# Minibinder design against a Planctomycetales carboxypeptidase regulatory-like domain

The binder covers a face of the target where β-strands and neighbouring loops present hydrophobic side chains, with charged residues around the rim. The target is a carboxypeptidase regulatory-like domain-containing protein from a Planctomycetales bacterium, possibly a single domain of it. A 67-residue minibinder lays two helices across this face.

Target sequence: MPLLDRRIGLVIAALIASFAGCGPPEYCRVSGIVTHNGKPVPFLQIRLAPVILDSGRPPLAMSDKDGKFEMTTGRTVGVKNGEYTVHIEDPVAVDGAKTSTDPDYLYCVDKYSPKNSALKLTIDHHLDNFELVLE

Starting binder: GEEEDEIEEILKRIMIILKAILKALREYYDEENGENEREADELWEGAKYLYIAVQDLIDELEEEEQQ

Backbone model:
């Protein structure tokens, strides 16, 4: 029994060490609040465009009335590891028509549009309560 | 194909409706009455979920058309 108990203990320790030594998860939670000048920016579509082209779907989110968002990829909550460019759009715009008169909102949508954005984000671990700052 | 084009057209029409709902909810929140905030939050989450799902399907169909 003592020899077998030591073997079981070693197997359990190796399993634990394997989890502790594993790389980042396949899908990382990315949630938090999107801000500009220290204020939440509500009602934005957030898309993460992969820097390295792959066959996966770009993650999407929409900030709520308090500027809070949670990224999803298809039907999965989270974002695959990788480097992304952050693309901001007005989710209720049709054919690029402006739907807001708020200058800060319009600034964010323009500066971080798919055409203009240079904002990079690297996802390699869970980001909970993350502040996505739109300068 | 033509069937995928018809489905994509239907999804885009659904998206117009979802955008109108989301825009109306945004206007409700901007009025700041607070009276029905929990109900508005529930509608927002539902409309947002559908928006994201429909947009994802449209993106998928458009990607397949380029094949």
């Amino acid at each position: 029994m003592p020899l077998l108990d030591r073997r079981i203990g070693l197997v359990i320790a190796a399993l634990i060490a394997s989890f502790a030594g594993c790389g980042p998860p396949e899908y990382c939670r990315v949630s938090g609040i999107v801000t500009h000048n220290g204020k939440p920016v509500p009602f934005l579509q957030i898309r993460l465009a992969p820097v390295i082209l792959d066959s996966g779907r770009p993650p999407l989110a929409m900030s709520d009335k308090d500027g809070k968002f949670e990224m999803t990829t298809g039907r999965t909550v989270g974002v695959k590891n990788g480097e992304y460019t952050v693309h901001i759009e007005d989710p209720v715009a049709v054919d690029g028509a402006k739907t807001s008169t708020d200058p800060d909102y319009l600034y964010c949508v323009d500066k971080y549009s798919p055409k203009n954005s240079a904002l990079k984000l690297t996802i390699d671990h869970h980001l909970d309560n993350f502040e996505l700052v739109l300068e | 194909g033509e069937e995928e084009d018809e489905i994509e057209e239907i999804l885009k029409r659904i998206m117009i409706i979802l955008k109108a709902i989301l825009k109306a909810l945004r206007e409700y929140y901007d009025e700041e009455n607070g009276e029905n905030e929990r109900e508005a939050d529930e509608l927002w989450e539902g409309a947002k979920y559908l928006y994201i799902a429909v947009q994802d399907l449209i993106d998928e169909l458009e990607e397949e058309e380029q094949q």

Every structure and every mutation's effect described here is inferred by computation, not measured. Each trial mutates the incumbent, the best binder so far, and is compared with it.

## 1. L22F+D56L+E60K

L22F+D56L+E60K makes predicted binding much weaker. On binder helix 1, Phe22 keeps leucine's contact with target Met62 and adds Val92. On helix 2, binder Asp56 and Glu60 give up their salt bridges to target Arg57: Leu56 lies against target Leu60 and Gly74, while Lys60 finds no lasting partner. The added packing apparently cannot replace the charge pairing.

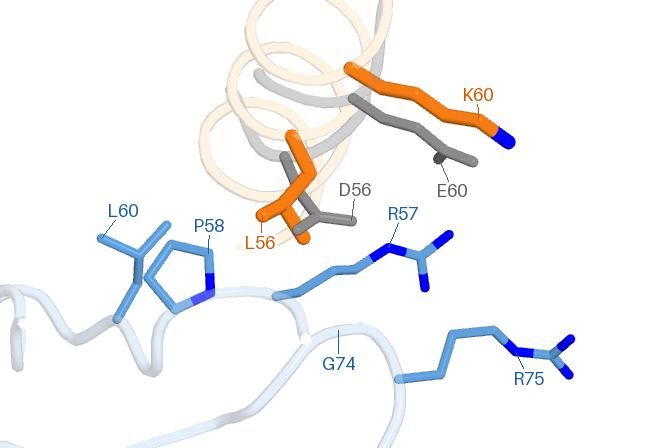
D56L and E60K near target Arg57, Leu60 and Gly74, with old side chains gray, new ones orange and target residues blue. The close-ups each come from a single predicted structure, whose polar contacts are dashed; some don't hold up in repeat predictions, and the text doesn't count them.

## 2. R26K+K48S

With R26K+K48S, predicted affinity falls sharply. Binder Arg26, on helix 1, forms a salt bridge with target Asp90 and hydrogen-bonds to the side chain and backbone of Thr99. Lysine retains only the packing against target Phe43 and Thr99, perhaps because its amine cannot span the partners that a broad guanidinium group can. Ser48, on binder helix 2, still touches target Met62.

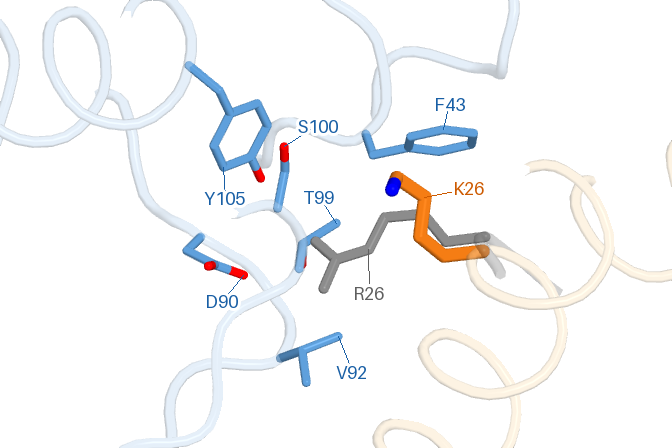
R26K beside target Phe43, Asp90 and Thr99.

## 3. I52L+D59W

I52L+D59W comes out ahead in the prediction and becomes the incumbent. On binder helix 2, Leu52 stays on target Leu60 but leaves Ala61. Position 59 trades a salt bridge with target Arg47 for tryptophan packing along the Gly56–Arg57–Pro58 loop, a plausible resting place for a flat ring. Binder Gln55 also takes over from Tyr51 in hydrogen-bonding to target Gln45. Either mutation could supply the gain.

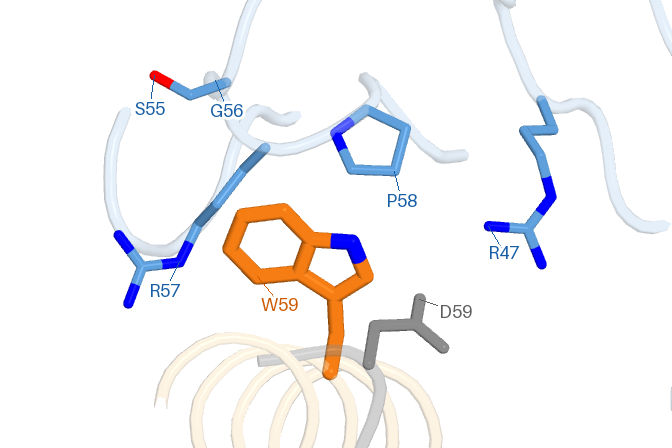
D59W with target Arg47, Gly56, Arg57 and Pro58.

## 4. D41M+D56W

Computed binding goes down steeply with D41M+D56W. The incumbent's helix 2 aspartates pair with target Lys65 and Arg57, respectively. Binder Met41 instead rests on target Phe43 and Lys65, and Trp56 on Arg57 and Gly74. These basic residues seem to favor an opposite charge over a larger neutral neighbour.

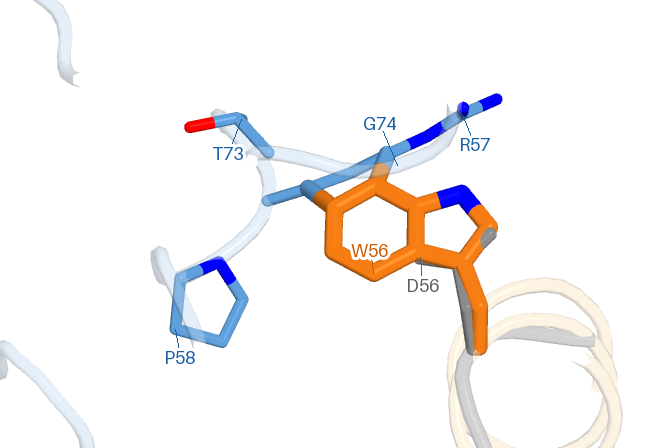
D56W near target Arg57 and Gly74.

## 5. K19R+Y51F

K19R+Y51F leaves predicted affinity essentially unchanged, and the incumbent stays. Arg19, on binder helix 1, still contacts target Val92, and Phe51, on helix 2, still meets Met62 and Pro91. Their hydrogen bonds to the target backbone, at Ala93 and Pro91 respectively, disappear. This suggests that packing matters more here than those bonds.

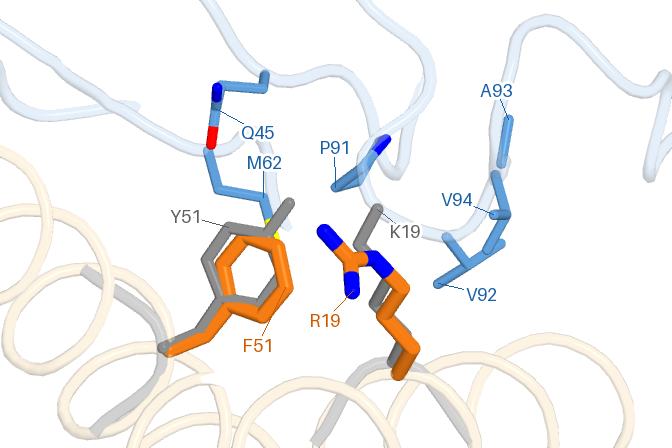
K19R and Y51F among target Met62, Pro91, Val92 and Ala93.

## 6. R26H+L52Y

R26H+L52Y falls far behind in the prediction. The binder cannot be placed reliably, so its new contacts are unknown. Histidine is shorter than arginine and mostly neutral, probably a poor partner for target Asp90, and tyrosine may crowd target Leu60.

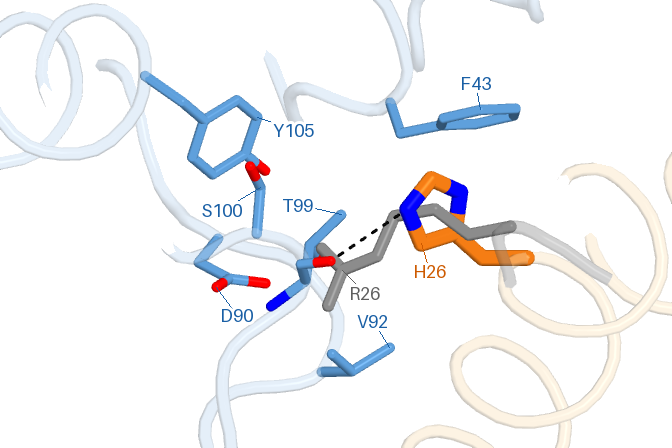
R26H with target Phe43, Asp90 and Thr99.

## 7. K23L+W59H

After K23L+W59H, computed binding holds about level, so neither is kept. On binder helix 1, Leu23 preserves lysine's contact with target Val92 but not Thr99. His59 only grazes target Pro58. Unless the mutations offset each other, tryptophan's broad loop contact is dispensable and may not explain the gain in trial 3.

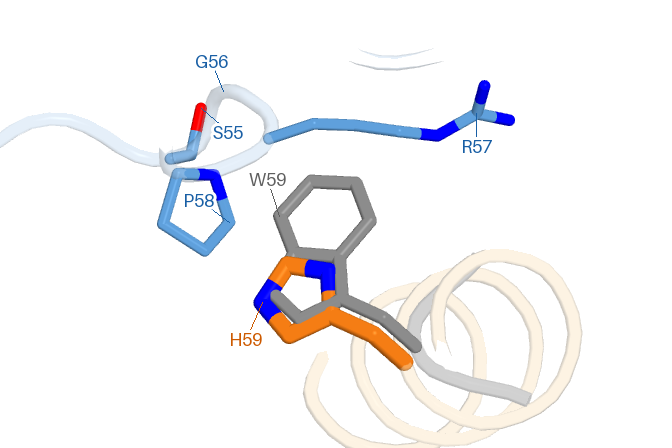
W59H beside target Gly56, Arg57 and Pro58.

## 8. L22K+R26Q+L52H

Predicted binding is far weaker for L22K+R26Q+L52H, and no dependable arrangement of the complex emerges. Polar side chains replace the binder leucines that cover target Met62 and Leu60, while glutamine lacks the charge to pair with Asp90. Any of these could be responsible.

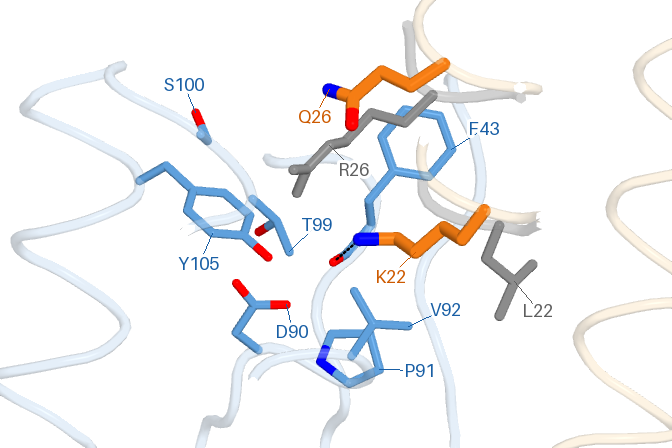
R26Q and L22K near target Phe43, Asp90, Pro91 and Thr99.

## 9. K19L+Y51E

K19L+Y51E brings a large fall in predicted affinity. Binder Leu19 loses the hydrogen bond to target Ala93 but contacts Val92, Lys98 and Thr99. Glu51 keeps target Pro91 and loses Met62, putting a charge where a ring suited the nonpolar surface. Helix 1 gains packing elsewhere, yet binder Arg26 loses its salt bridge to target Asp90, so the added contacts may reflect a less favorable seating.

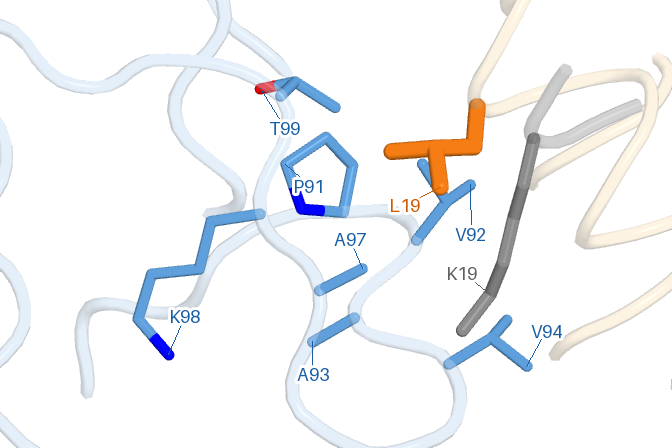
K19L with target Val92, Ala93, Lys98 and Thr99.

## 10. I16L+W44F+K48R

With I16L+W44F+K48R, predicted binding is stronger, and all three mutations enter the incumbent. On binder helix 1, Leu16 reaches target Val94, where isoleucine had no steady partner. On helix 2, Phe44 covers target Phe43, Met62 and Asp64, as tryptophan did. Arg48 retains lysine's packing on target Met62 and adds a hydrogen bond to its backbone. The new contacts plausibly help, though no mutation is isolated.

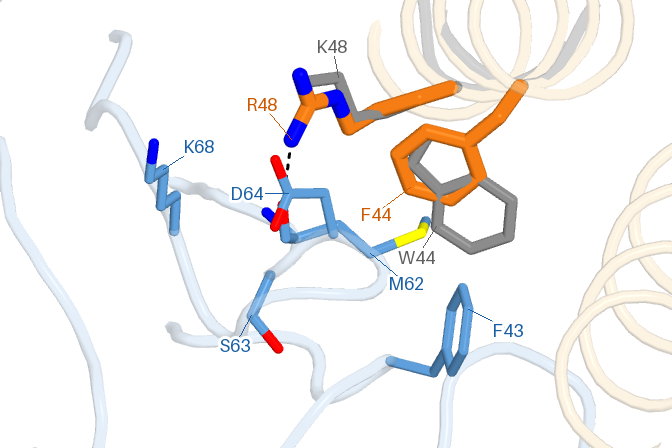
W44F and K48R against target Phe43, Met62 and Asp64.

## 11. R26K+E37K+R48K

R26K+E37K+R48K sends computed binding far down. Binder Lys26 touches only target Phe43, and Lys48 lacks the hydrogen bond to Met62. The charge reversal at position 37, on helix 2, breaks a salt bridge with target Lys65, and binder Asp41 loses its own as well. Lysine appears unable to reproduce arginine's bonding, though the reversal alone might be costly.

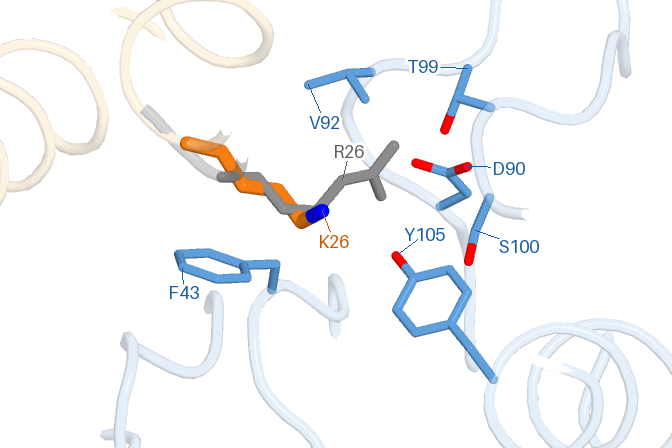
R26K near target Phe43, Asp90 and Thr99.

## 12. L22N+Y51R

For L22N+Y51R, predicted affinity drops heavily and the binder's placement becomes uncertain. Binder Leu22 and Tyr51 both cover target Met62 in the incumbent. An amide and a charged group are probably poor substitutes against that nonpolar side chain.

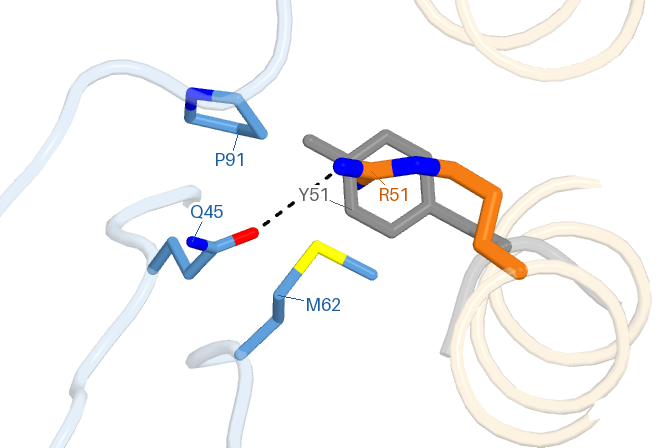
Y51R with target Gln45, Met62 and Pro91.

## 13. K23M+D41G

K23M+D41G ends up far behind in the prediction. Binder Met23 keeps target Val92 and adds Thr99, but Gly41 cannot pair with target Lys65, and binder Arg26 loses its salt bridge to Asp90. Since leucine was tolerated at position 23, glycine is the likelier cause; it also tends to destabilize helices.

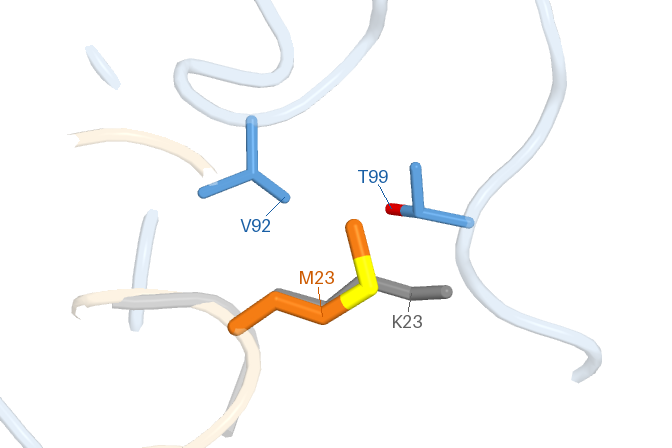
K23M beside target Val92 and Thr99.

## 14. K23R+R26F+D41Y

K23R+R26F+D41Y gives much weaker predicted binding, with no trustworthy model of the interface. Binder position 23 stays positive, but aromatic rings replace the charged partners of target Asp90 and Lys65. Losing that charge pairing is a likely explanation.

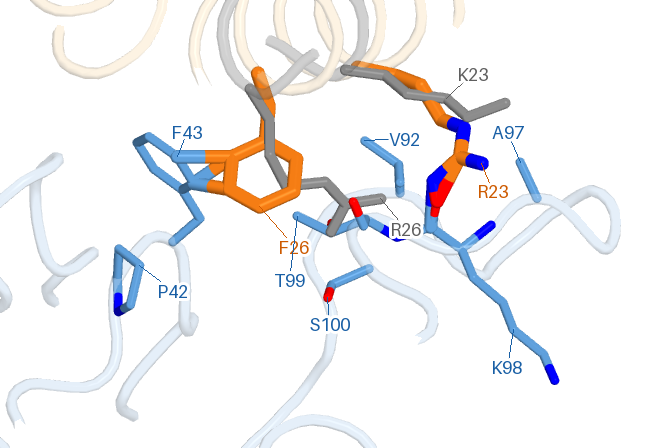
R26F and K23R near target Phe43, Val92 and Thr99.

## 15. F44L+R48H+E63N

Computed binding goes down markedly with F44L+R48H+E63N. Binder Leu44 reaches only target Phe43. His48 contacts target Met62 and Asp64 without the backbone hydrogen bond, and Asn63, late in helix 2, loses a glancing contact with target Ser55. The salt bridges to target Lys65 also vanish, suggesting that smaller side chains at 44 and 48 unsettle the helix's placement.

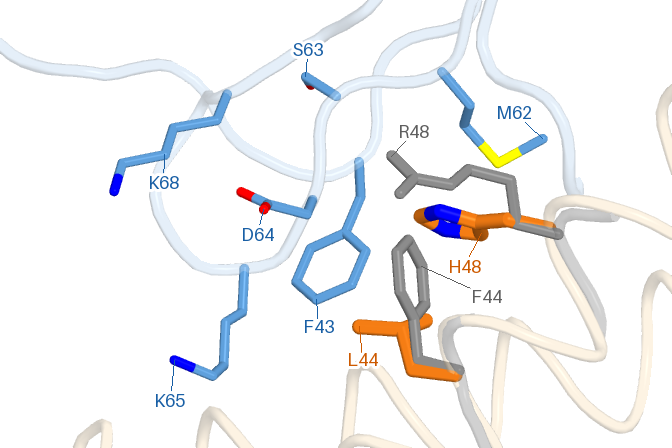
R48H and F44L with target Phe43, Met62, Asp64 and Lys65.

## 16. R26N+Y51M

R26N+Y51M lowers predicted affinity greatly and leaves the binder without a convincing position. Asparagine is short and uncharged, so it is unlikely to link target Asp90 and Thr99. Methionine is nonpolar but lacks the flat ring that lay against target Met62 and Pro91.

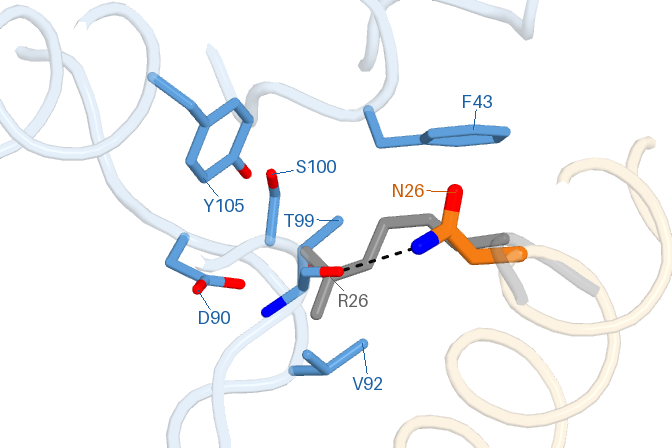
R26N among target Phe43, Asp90 and Thr99.

## 17. R48V+E60D

With R48V+E60D, predicted binding is weaker. Binder Val48 touches target Met62 but has no side-chain donor for its backbone. Asp60 preserves the salt bridge to target Arg57, although binder Trp59 slips off that residue. The lost hydrogen bond and valine's low helix propensity may both contribute.

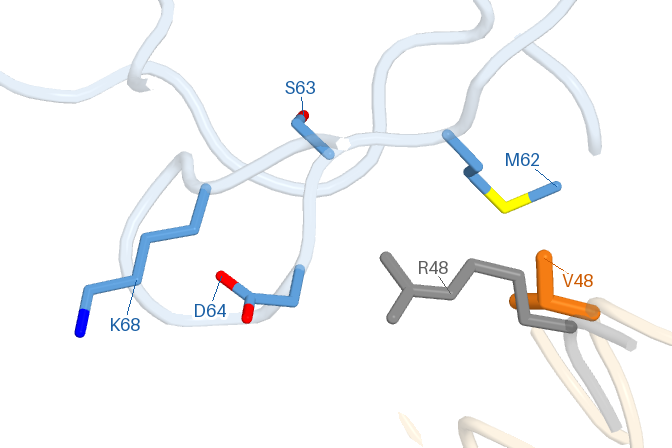
R48V near target Met62 and Asp64.

## 18. K19I+F44Y

K19I+F44Y comes out far behind in the prediction. Binder Ile19 contacts target Val92 and Val94 but loses the hydrogen bond to Ala93. Tyr44 gains one to the backbone of target Ser63 while leaving Met62, and binder Arg26 stops packing on target Thr99. These modest shifts do not clearly explain so large a loss.

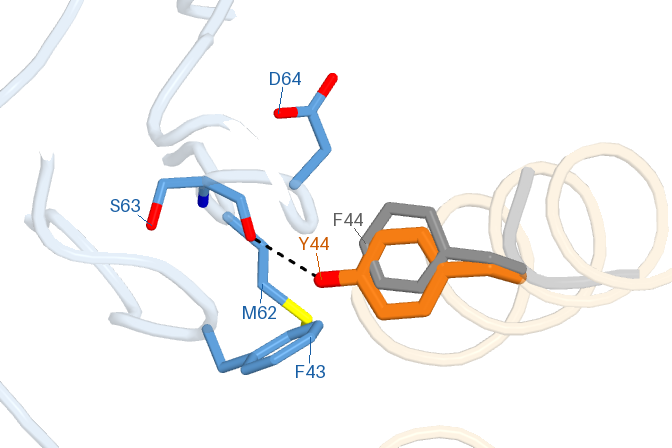
F44Y with target Phe43, Met62, Ser63 and Asp64.

## Overall best design

The best design comes from trial 10 and carries I16L+W44F+K48R+I52L+D59W. Its interface is modelled with confidence, and its predicted binding is stronger than the starting binder's.

Final binder: GEEEDEIEEILKRIMLILKAILKALREYYDEENGENEREADELFEGARYLYLAVQDLIWELEEEEQQ

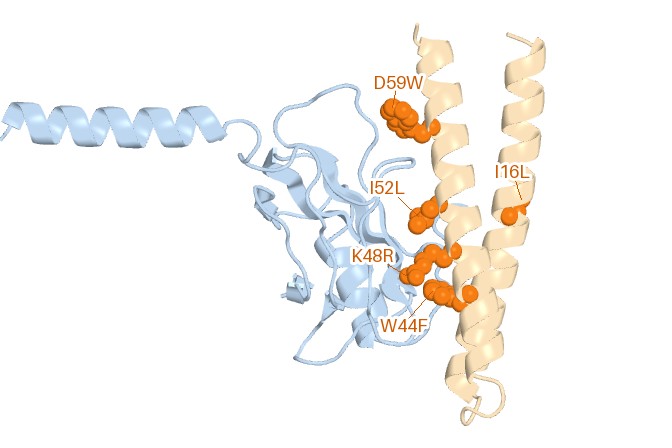
The final complex, with the target pale blue, the binder pale orange and side chains that differ from the start as orange spheres.

## What the target wants from a binder

Every trial combines mutations, so preferences at single positions are inferences.

The predictions favor nonpolar cover over target Phe43, Leu60, Met62 and Pro91. In the binder, that means leucine at 22 and 52, phenylalanine at 44, and tyrosine or phenylalanine at 51. Leu16 extends this cover to target Val94.

They also favor arginine at binder position 26, linking target Asp90 and Thr99, and at 48, bonding to the Met62 backbone. Every design replacing Arg26 falls far behind, even with lysine. Acidic side chains are preferred at binder positions 37 and 41, facing target Lys65, and at 56 and 60, facing Arg57. There seems to be more freedom at binder positions 23 and 59, and 19 accepts lysine or arginine.

The predictions argue against putting charged side chains at binder positions 22 and 51, shortening the arginines, or trading the salt bridges to target Lys65 and Arg57 for extra hydrophobic contact.